The binder covers a patch of the invasion associated locus B (IalB) protein from Rhodobacterales where aromatic side chains on a helix lie among loops bearing arginines, leucines and exposed backbone. It is a helical minibinder of 66 residues. Every structure here is computed, and every verdict on binding is inferred from those structures, with nothing measured.

Target sequence: MLRSLLIVAAFAAASPAAAFRAENGLTVEPVDNATFYIPWRGQSGARHFWCAAGDYVIRELGLPTSTDIYRYDAPVRQQGEGIRFGFDPNRATATGLLRVQGGKSLNAAYARTFCNERLFDR

Starting binder: MEELRALLSPEQRAQLDAMHVKLIALGVNTDRMARKMLRIGEKYGFSAEEKANYIIDTIADYLESQ

Predicted structure:
């Protein structure tokens, strides 16, 4: 009798939720279905985090470009901390941008415009 | 740069003019910057208010990070 087809099948375990590498090189780490985290990496200003957030929402999540993205963290006094983002307006803080500092969100298309790092070339 | 200023309120124009001085001091090619920003606004279909906010926010954040 033949059937030692006990393949120890490698469970095709779903890969752990892989970090997404945004267009500007920042990493986006999923936290849950509605929350993601972007670690700080030198030269990370407000627009760099928004670029990564918008890029993640559009390219990885496949959501509409009109999707509103909310910044959850405001690390005002602690440099080097990453920022959480998500889709819940009740958790929002200021955007960290000059003209929209009173606002709490950017849509994904707008956020992704900050990925153009070559605007300020010499 | 005149094309960017045309999209702005008087208050935003004053902000842009002050930042322009700083951009020149940093050696930024501001004419090329302006052309790229205009193209981005058209590519994404920004409203007039969105274009104005985009221009001010992007330049201000850059200068703050310098």
């Amino acid at each position: 009798m033949l059937r030692s087809l006990l393949i120890v099948a490698a469970f095709a375990a779903a890969s752990p939720a892989a970090a997404f590498r945004a267009e500007n090189g920042l990493t986006v780490e999923p936290v849950d279905n509605a929350t993601f985290y972007i670690p700080w990496r030198g030269q990370s200003g407000a627009r760099h985090f928004w670029c990564a957030a918008g890029d993640y929402v559009i390219r990885e999540l496949g959501l509409p470009t009109s999707t509103d993205i909310y910044r959850y963290d405001a690390p005002v006094r602690q440099q080097g901390e990453g920022i959480r983002f998500g889709f819940d307006p009740n958790r929002a803080t200021a955007t960290g941008l000059l003209r929209v500092q009173g606002g709490k969100s950017l849509n994904a298309a707008y956020a992704r415009t900050f990925c153009n790092e070559r605007l300020f070339d010499r | 740069m005149e094309e960017l200023r045309a999209l702005l309120s008087p208050e935003q124009r004053a902000q842009l003019d002050a930042m322009h001085v700083k951009l020149i001091a940093l050696g930024v090619n501001t004419d090329r910057m302006a052309r790229k920003m205009l193209r981005i606004g058209e590519k994404y279909g920004f409203s007039a208010e969105e274009k104005a906010n985009y221009i001010i926010d992007t330049i201000a954040d850059y200068l703050e990070s310098q």

Each variant is built on the best design so far, called the parent. Target residues are marked as such, and all others belong to the binder.

## Variant 1

Q: How does Gln12Met with Lys36Asp fare against the starting design?

A: It is predicted to fare far better, and becomes the parent. On helix 2, Gln12 only grazes target Arg99, whereas methionine lies against it. On helix 3, Lys36 hydrogen-bonds to the backbone of target Arg118 but puts a positive charge near that arginine. Aspartate gives up the bond and most of the contact with target Leu119, yet removes the repulsion. Better packing, charge relief or both could explain the gain.

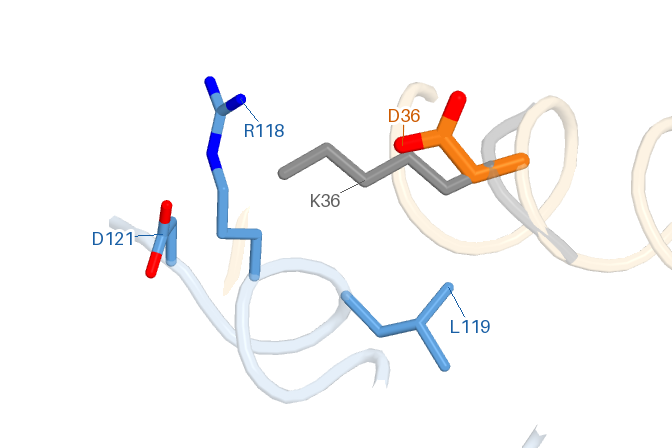
Lys36Asp is shown with the old side chain in gray, the new one in orange, and target Arg118, Leu119 and Asp121 in blue. Only one of the repeated predictions is pictured each time, with dashes for its possible hydrogen bonds; the text follows the consensus of the predictions, so the two can differ.

## Variant 2

Q: Do Leu23Ala and Tyr54Phe make the binder bind better?

A: No, predicted binding is far worse. Alanine on helix 2 no longer reaches target Phe120, and the nearby loop loses its hold on target Phe120 and Asp121. On helix 4, Phe54 keeps the tyrosine's contacts. That points toward the shortened leucine, although the missing hydroxyl may also matter.

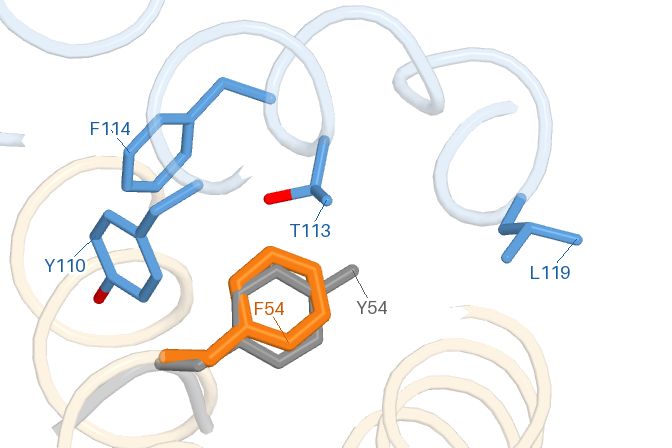
Tyr54Phe is shown with target Tyr110, Thr113 and Phe114.

## Variant 3

Q: Do Val28Tyr and Tyr54Pro damage binding?

A: They do; modelled binding suffers badly. Tyr28, in the loop, reaches target Arg122 as well as Phe120, but Pro54 loses target Tyr110 and Thr113, and the whole binder shifts. Proline lacks the amide hydrogen a helix relies on, so it may distort helix 4.

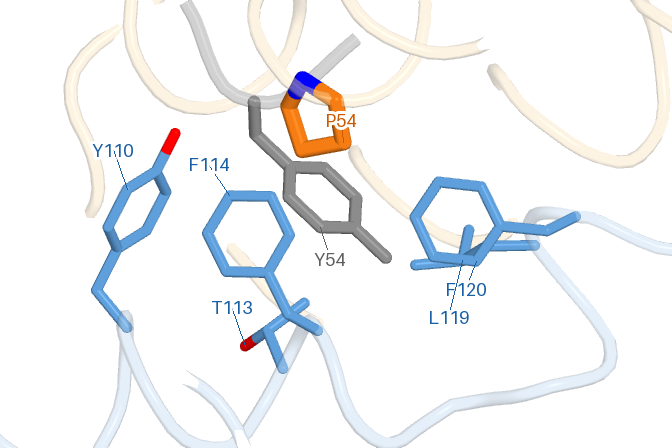
Tyr54Pro appears beside target Tyr110, Thr113 and Phe114.

## Variant 4

Q: What do Val28Ala and Glu50Ser do to affinity?

A: They sharply reduce predicted affinity. Ala28 lets go of target Phe120, and neighbouring Asn29 loses its backbone hydrogen bond to target Asp121. On helix 4, Ser50 only brushes target Tyr110, where glutamate rests against the ring. Both edits shorten a side chain beside an aromatic group, probably loosening the fit.

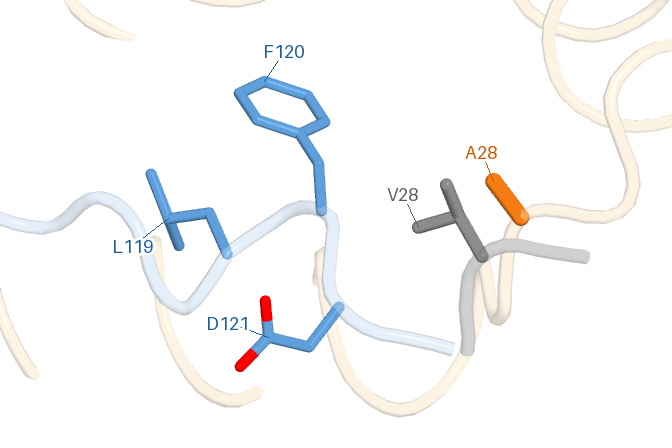
Val28Ala is drawn with target Leu119, Phe120 and Asp121.

## Variant 5

Q: How does Glu50Val with Asp61Val fare compared with the parent?

A: It fares worse in the prediction. Asp61, on helix 4, forms a salt bridge with target Arg47 and hydrogen-bonds to the backbone of target Ala46 and Arg47. Valine touches target Arg47 and Phe114 but cannot supply those bonds, a likely cost. Val50 also makes less contact with target Tyr110.

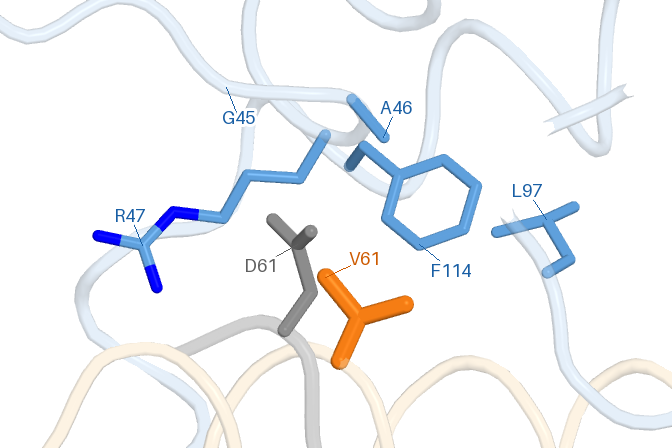
Asp61Val is shown with target Ala46, Arg47 and Phe114.

## Variant 6

Q: Do Met12Ile and Asp57Met improve binding?

A: No, computed binding drops steeply. Asp57, on helix 4, hydrogen-bonds to the target backbone from Leu98 to Val100. Methionine trades these bonds for contact with target Tyr110 and Phe114, which may leave that backbone without a polar partner. Residue 12 meanwhile moves from target Arg99 to Val100, so either edit could contribute.

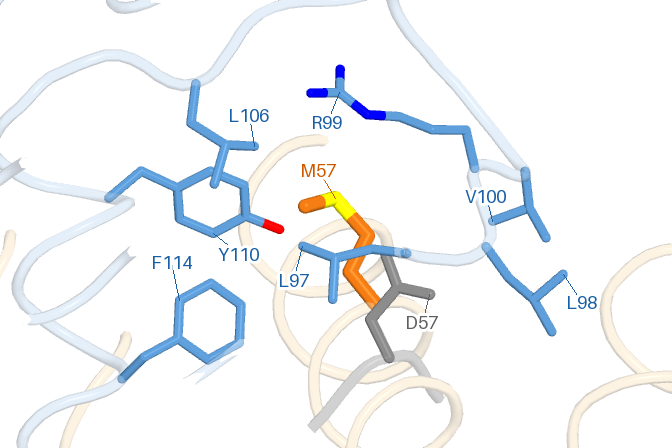
Asp57Met appears with target Leu98, Arg99, Val100, Tyr110 and Phe114.

## Variant 7

Q: Is binding harmed by Met33Trp and Tyr54Met?

A: It is, and the predicted loss is large. Trp33, on helix 3, still meets target Leu119 and Phe120, but Asn29 loses its bond to target Asp121, perhaps because the bulky ring displaces the loop. Met54 keeps target Tyr110 and Thr113 while losing Phe114. The contacts do not settle which change matters.

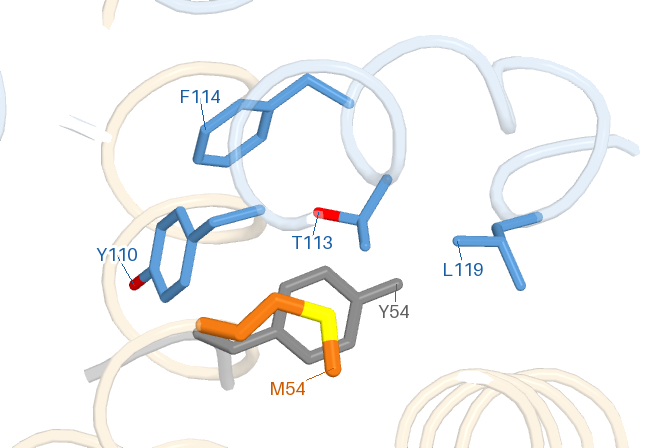
Tyr54Met is drawn beside target Tyr110, Thr113 and Phe114.

## Variant 8

Q: What happens to affinity with Asp36Ser and Tyr54Ile?

A: Predicted affinity rises, and this variant becomes the parent, with Met12 retained. Ser36, like aspartate, only skims target Leu119. Ile54 keeps target Tyr110 and Thr113 and loses Phe114, just as methionine does, so the direct contacts do not explain the gain. It may come from small adjustments elsewhere: Glu11 gains a salt bridge to target Arg99, Phe46 reaches target Ala109, and Glu50 hydrogen-bonds to target Asn107.

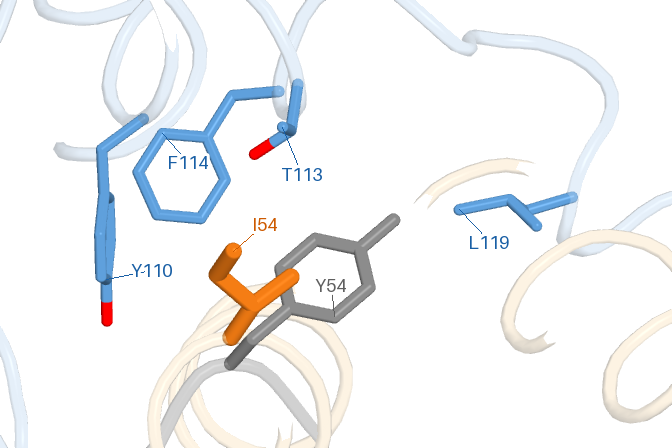
Tyr54Ile is shown with target Tyr110, Thr113 and Phe114.

## Variant 9

Q: How does the binder fare with Ile54Tyr and Thr58Val?

A: It is expected to fare worse than the parent. Tyrosine regains target Phe114, but the binder's contacts with target Ala109 and Asn107 disappear. Val58, on helix 4, touches target Phe114 and Phe120 as threonine does. The cost could lie in the returning ring or in the loss of threonine's hydroxyl.

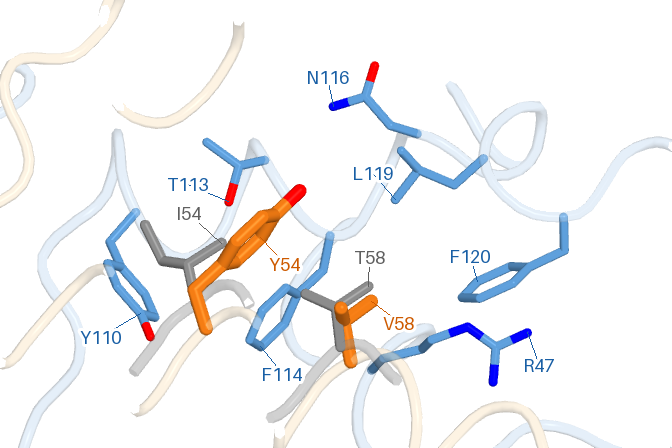
Ile54Tyr and Thr58Val appear with target Tyr110, Thr113, Phe114 and Phe120.

## Variant 10

Q: Does binding go up with Glu11Met and Thr58Pro?

A: No, it is predicted to be much weaker. Met11, on helix 2, cannot keep the salt bridge to target Arg99. Pro58 loses target Phe120, and Ile54, a turn away, loses its backbone bond to target Tyr110, consistent with proline disturbing the helix.

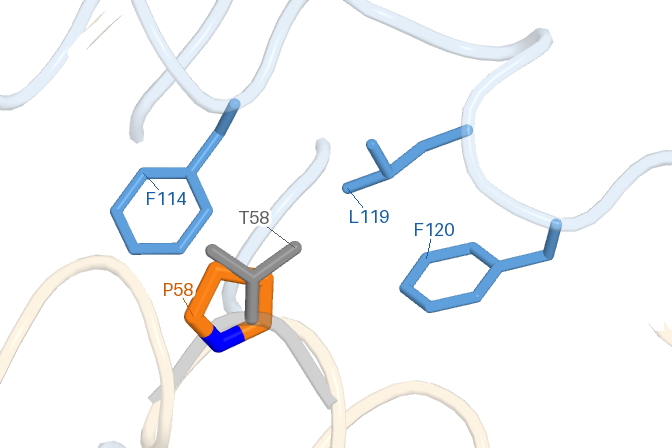
Thr58Pro is drawn with target Phe114, Leu119 and Phe120.

## Variant 11

Q: Do Met12Gln and Thr58Val hurt binding?

A: They do; computed binding suffers greatly. Residue 12 still lies against target Arg99, and residue 58 against target Phe114 and Phe120, so the contacts explain little. Variant 9 shares Thr58Val and loses less, which suggests that methionine at 12 is valuable, perhaps as a nonpolar partner for the arginine's long stem.

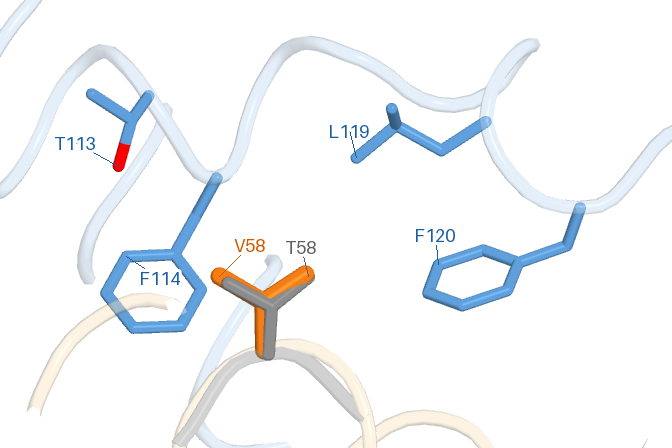
Thr58Val is shown beside target Thr113, Phe114 and Phe120.

## Variant 12

Q: What do Glu50Trp and Asp61Asn do to affinity?

A: They greatly reduce modelled affinity. Trp50 stays against target Tyr110 but loses the hydrogen bond to target Asn107. Asn61 gives up the parent's salt bridges with target Arg47 and Arg77 and settles by target Leu97, Leu98 and Phe114. Since asparagine is close to aspartate in size, charge probably helps hold residue 61 in place.

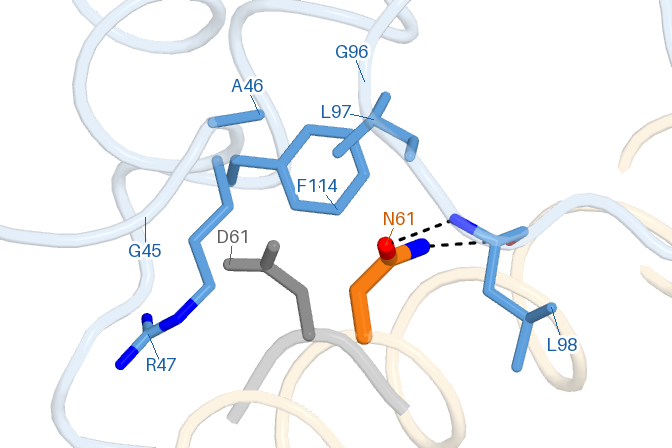
Asp61Asn appears with target Arg47, Leu97, Leu98 and Phe114.

## Variant 13

Q: How does Glu64Ile with Ser65Glu fare against the parent?

A: It is predicted to fare far worse. At the end of helix 4, Glu65 replaces serine's hydrogen bond to target Arg47 with a salt bridge and adds bonds to target Gly45 and His48. Ile64 loses only a faint contact with target Arg77, and Asn53 slips off target Tyr110. These contacts do not account for so large a drop.

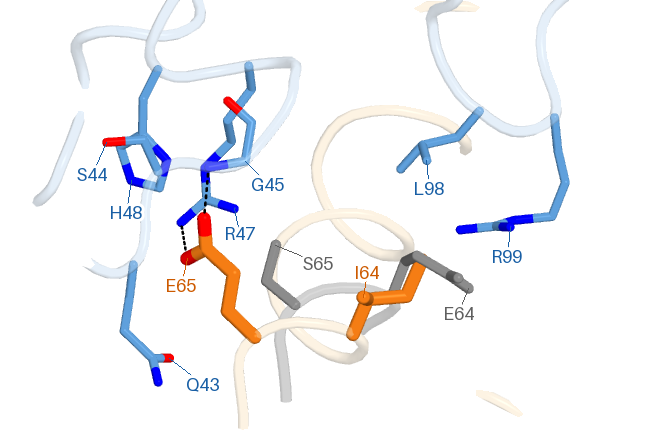
Ser65Glu and Glu64Ile are drawn with target Gly45, Arg47 and His48.

## Variant 14

Q: Do Asn53Asp and Thr58Ala strengthen binding?

A: No, expected binding is far poorer. Asp53, on helix 4, gains a salt bridge to target Arg99 but loses target Tyr110. Ala58 keeps target Phe114, yet both it and Leu23 lose target Phe120. The new charge pair apparently cannot make up for the lost contact with these rings.

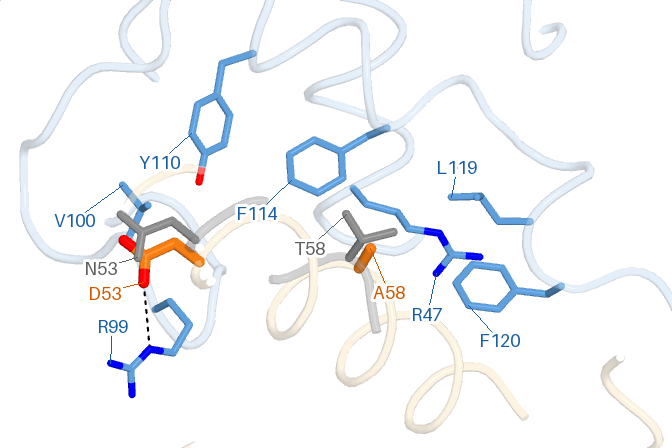
Asn53Asp and Thr58Ala are shown with target Arg99, Tyr110, Phe114 and Phe120.

## Variant 15

Q: Do Ile40Val and Tyr62Ser damage binding?

A: They do, severely by prediction, although the binder cannot be placed reliably and its new contacts are unknown. In the parent, Ile40 on helix 3 rests against target Thr113, Asn116 and Leu119, and Tyr62 on helix 4 against target Arg47 and Phe120. Shrinking both plausibly removes too much packing surface.

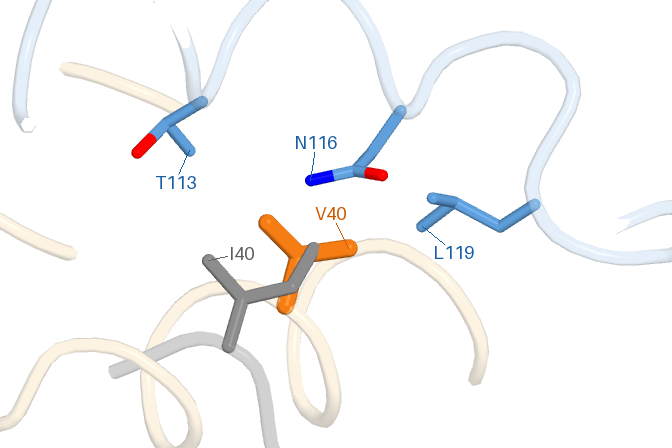
Ile40Val appears beside target Thr113, Asn116 and Leu119.

## Variant 16

Q: What is the effect of Gly27Ala and Phe46Leu on affinity?

A: Predicted affinity falls a long way, and the binder's position is uncertain. Both residues sit in loops. In the parent, Phe46 covers target Ala109, Tyr110 and Thr113, while Gly27 hardly reaches target Arg122. Leucine may fill the ring's place poorly, or the loop at 27 may need a backbone shape that favors glycine.

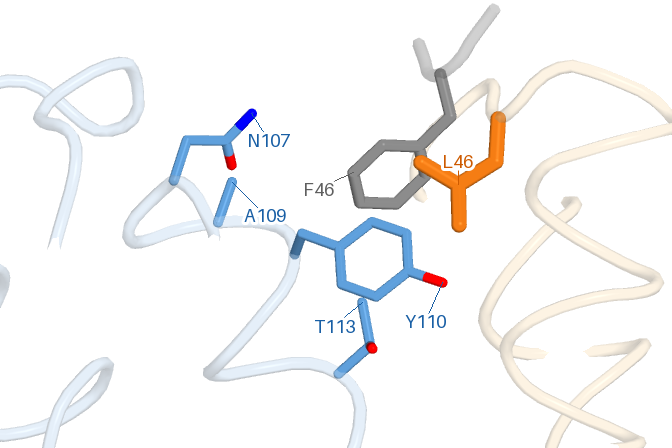
Phe46Leu is drawn with target Ala109, Tyr110 and Thr113.

## Variant 17

Q: How does Gly27Leu with Asp61Glu fare?

A: It fares far worse in the prediction, with no trustworthy arrangement on the target. Glutamate keeps the charge, but its extra length may spoil aspartate's fit against target Ala46, Arg47 and Arg77. Replacing Gly27 is just as plausible a cause, since variant 16 also loses that glycine.

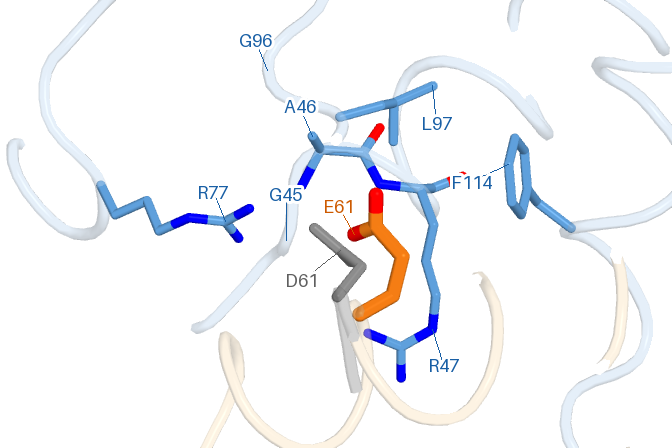
Asp61Glu is shown on the parent's pose, with target Ala46, Arg47 and Arg77.

## What the predictions favor

The best design is variant 8, predicted to bind far better than the start. Relative to the starting sequence, it carries Gln12Met, Lys36Ser and Tyr54Ile.

Final binder: MEELRALLSPEMRAQLDAMHVKLIALGVNTDRMARSMLRIGEKYGFSAEEKANIIIDTIADYLESQ

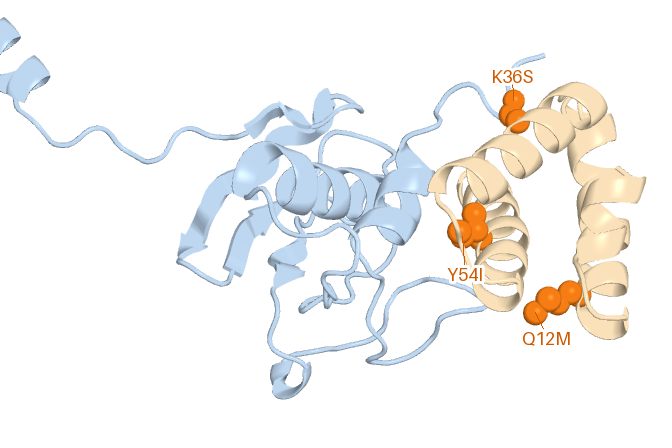
The final complex shows the target in pale blue and the binder in pale orange, with side chains that differ from the start as orange spheres.

Because the edits come in pairs, preferences at single positions remain inferences. The predictions favor short acidic side chains on helix 4: Asp57 for the target backbone from Leu98 to Val100, and Asp61 for target Arg47 and Arg77. Around target Arg99 they favor nonpolar Met12, acidic Glu11 and neutral, polar Asn53.

They also favor keeping the target's nonpolar surface covered. Leu23, Val28, Met33, Thr58 and Tyr62 surround target Phe120, while Ile40, Phe46 and Ile54 cover the region of target Tyr110 and Thr113, with Glu50 bonding to target Asn107 alongside. Position 36 does best here as a small, uncharged serine, and position 27 as glycine.

The changes to avoid, on these predictions, are proline in helix 4, smaller side chains around target Phe120, much bulkier ones at 28 or 33, replacement of either anchoring aspartate, and probably positive charge near target Arg118. An added salt bridge, as at 53 or 65, is no guarantee of better predicted binding.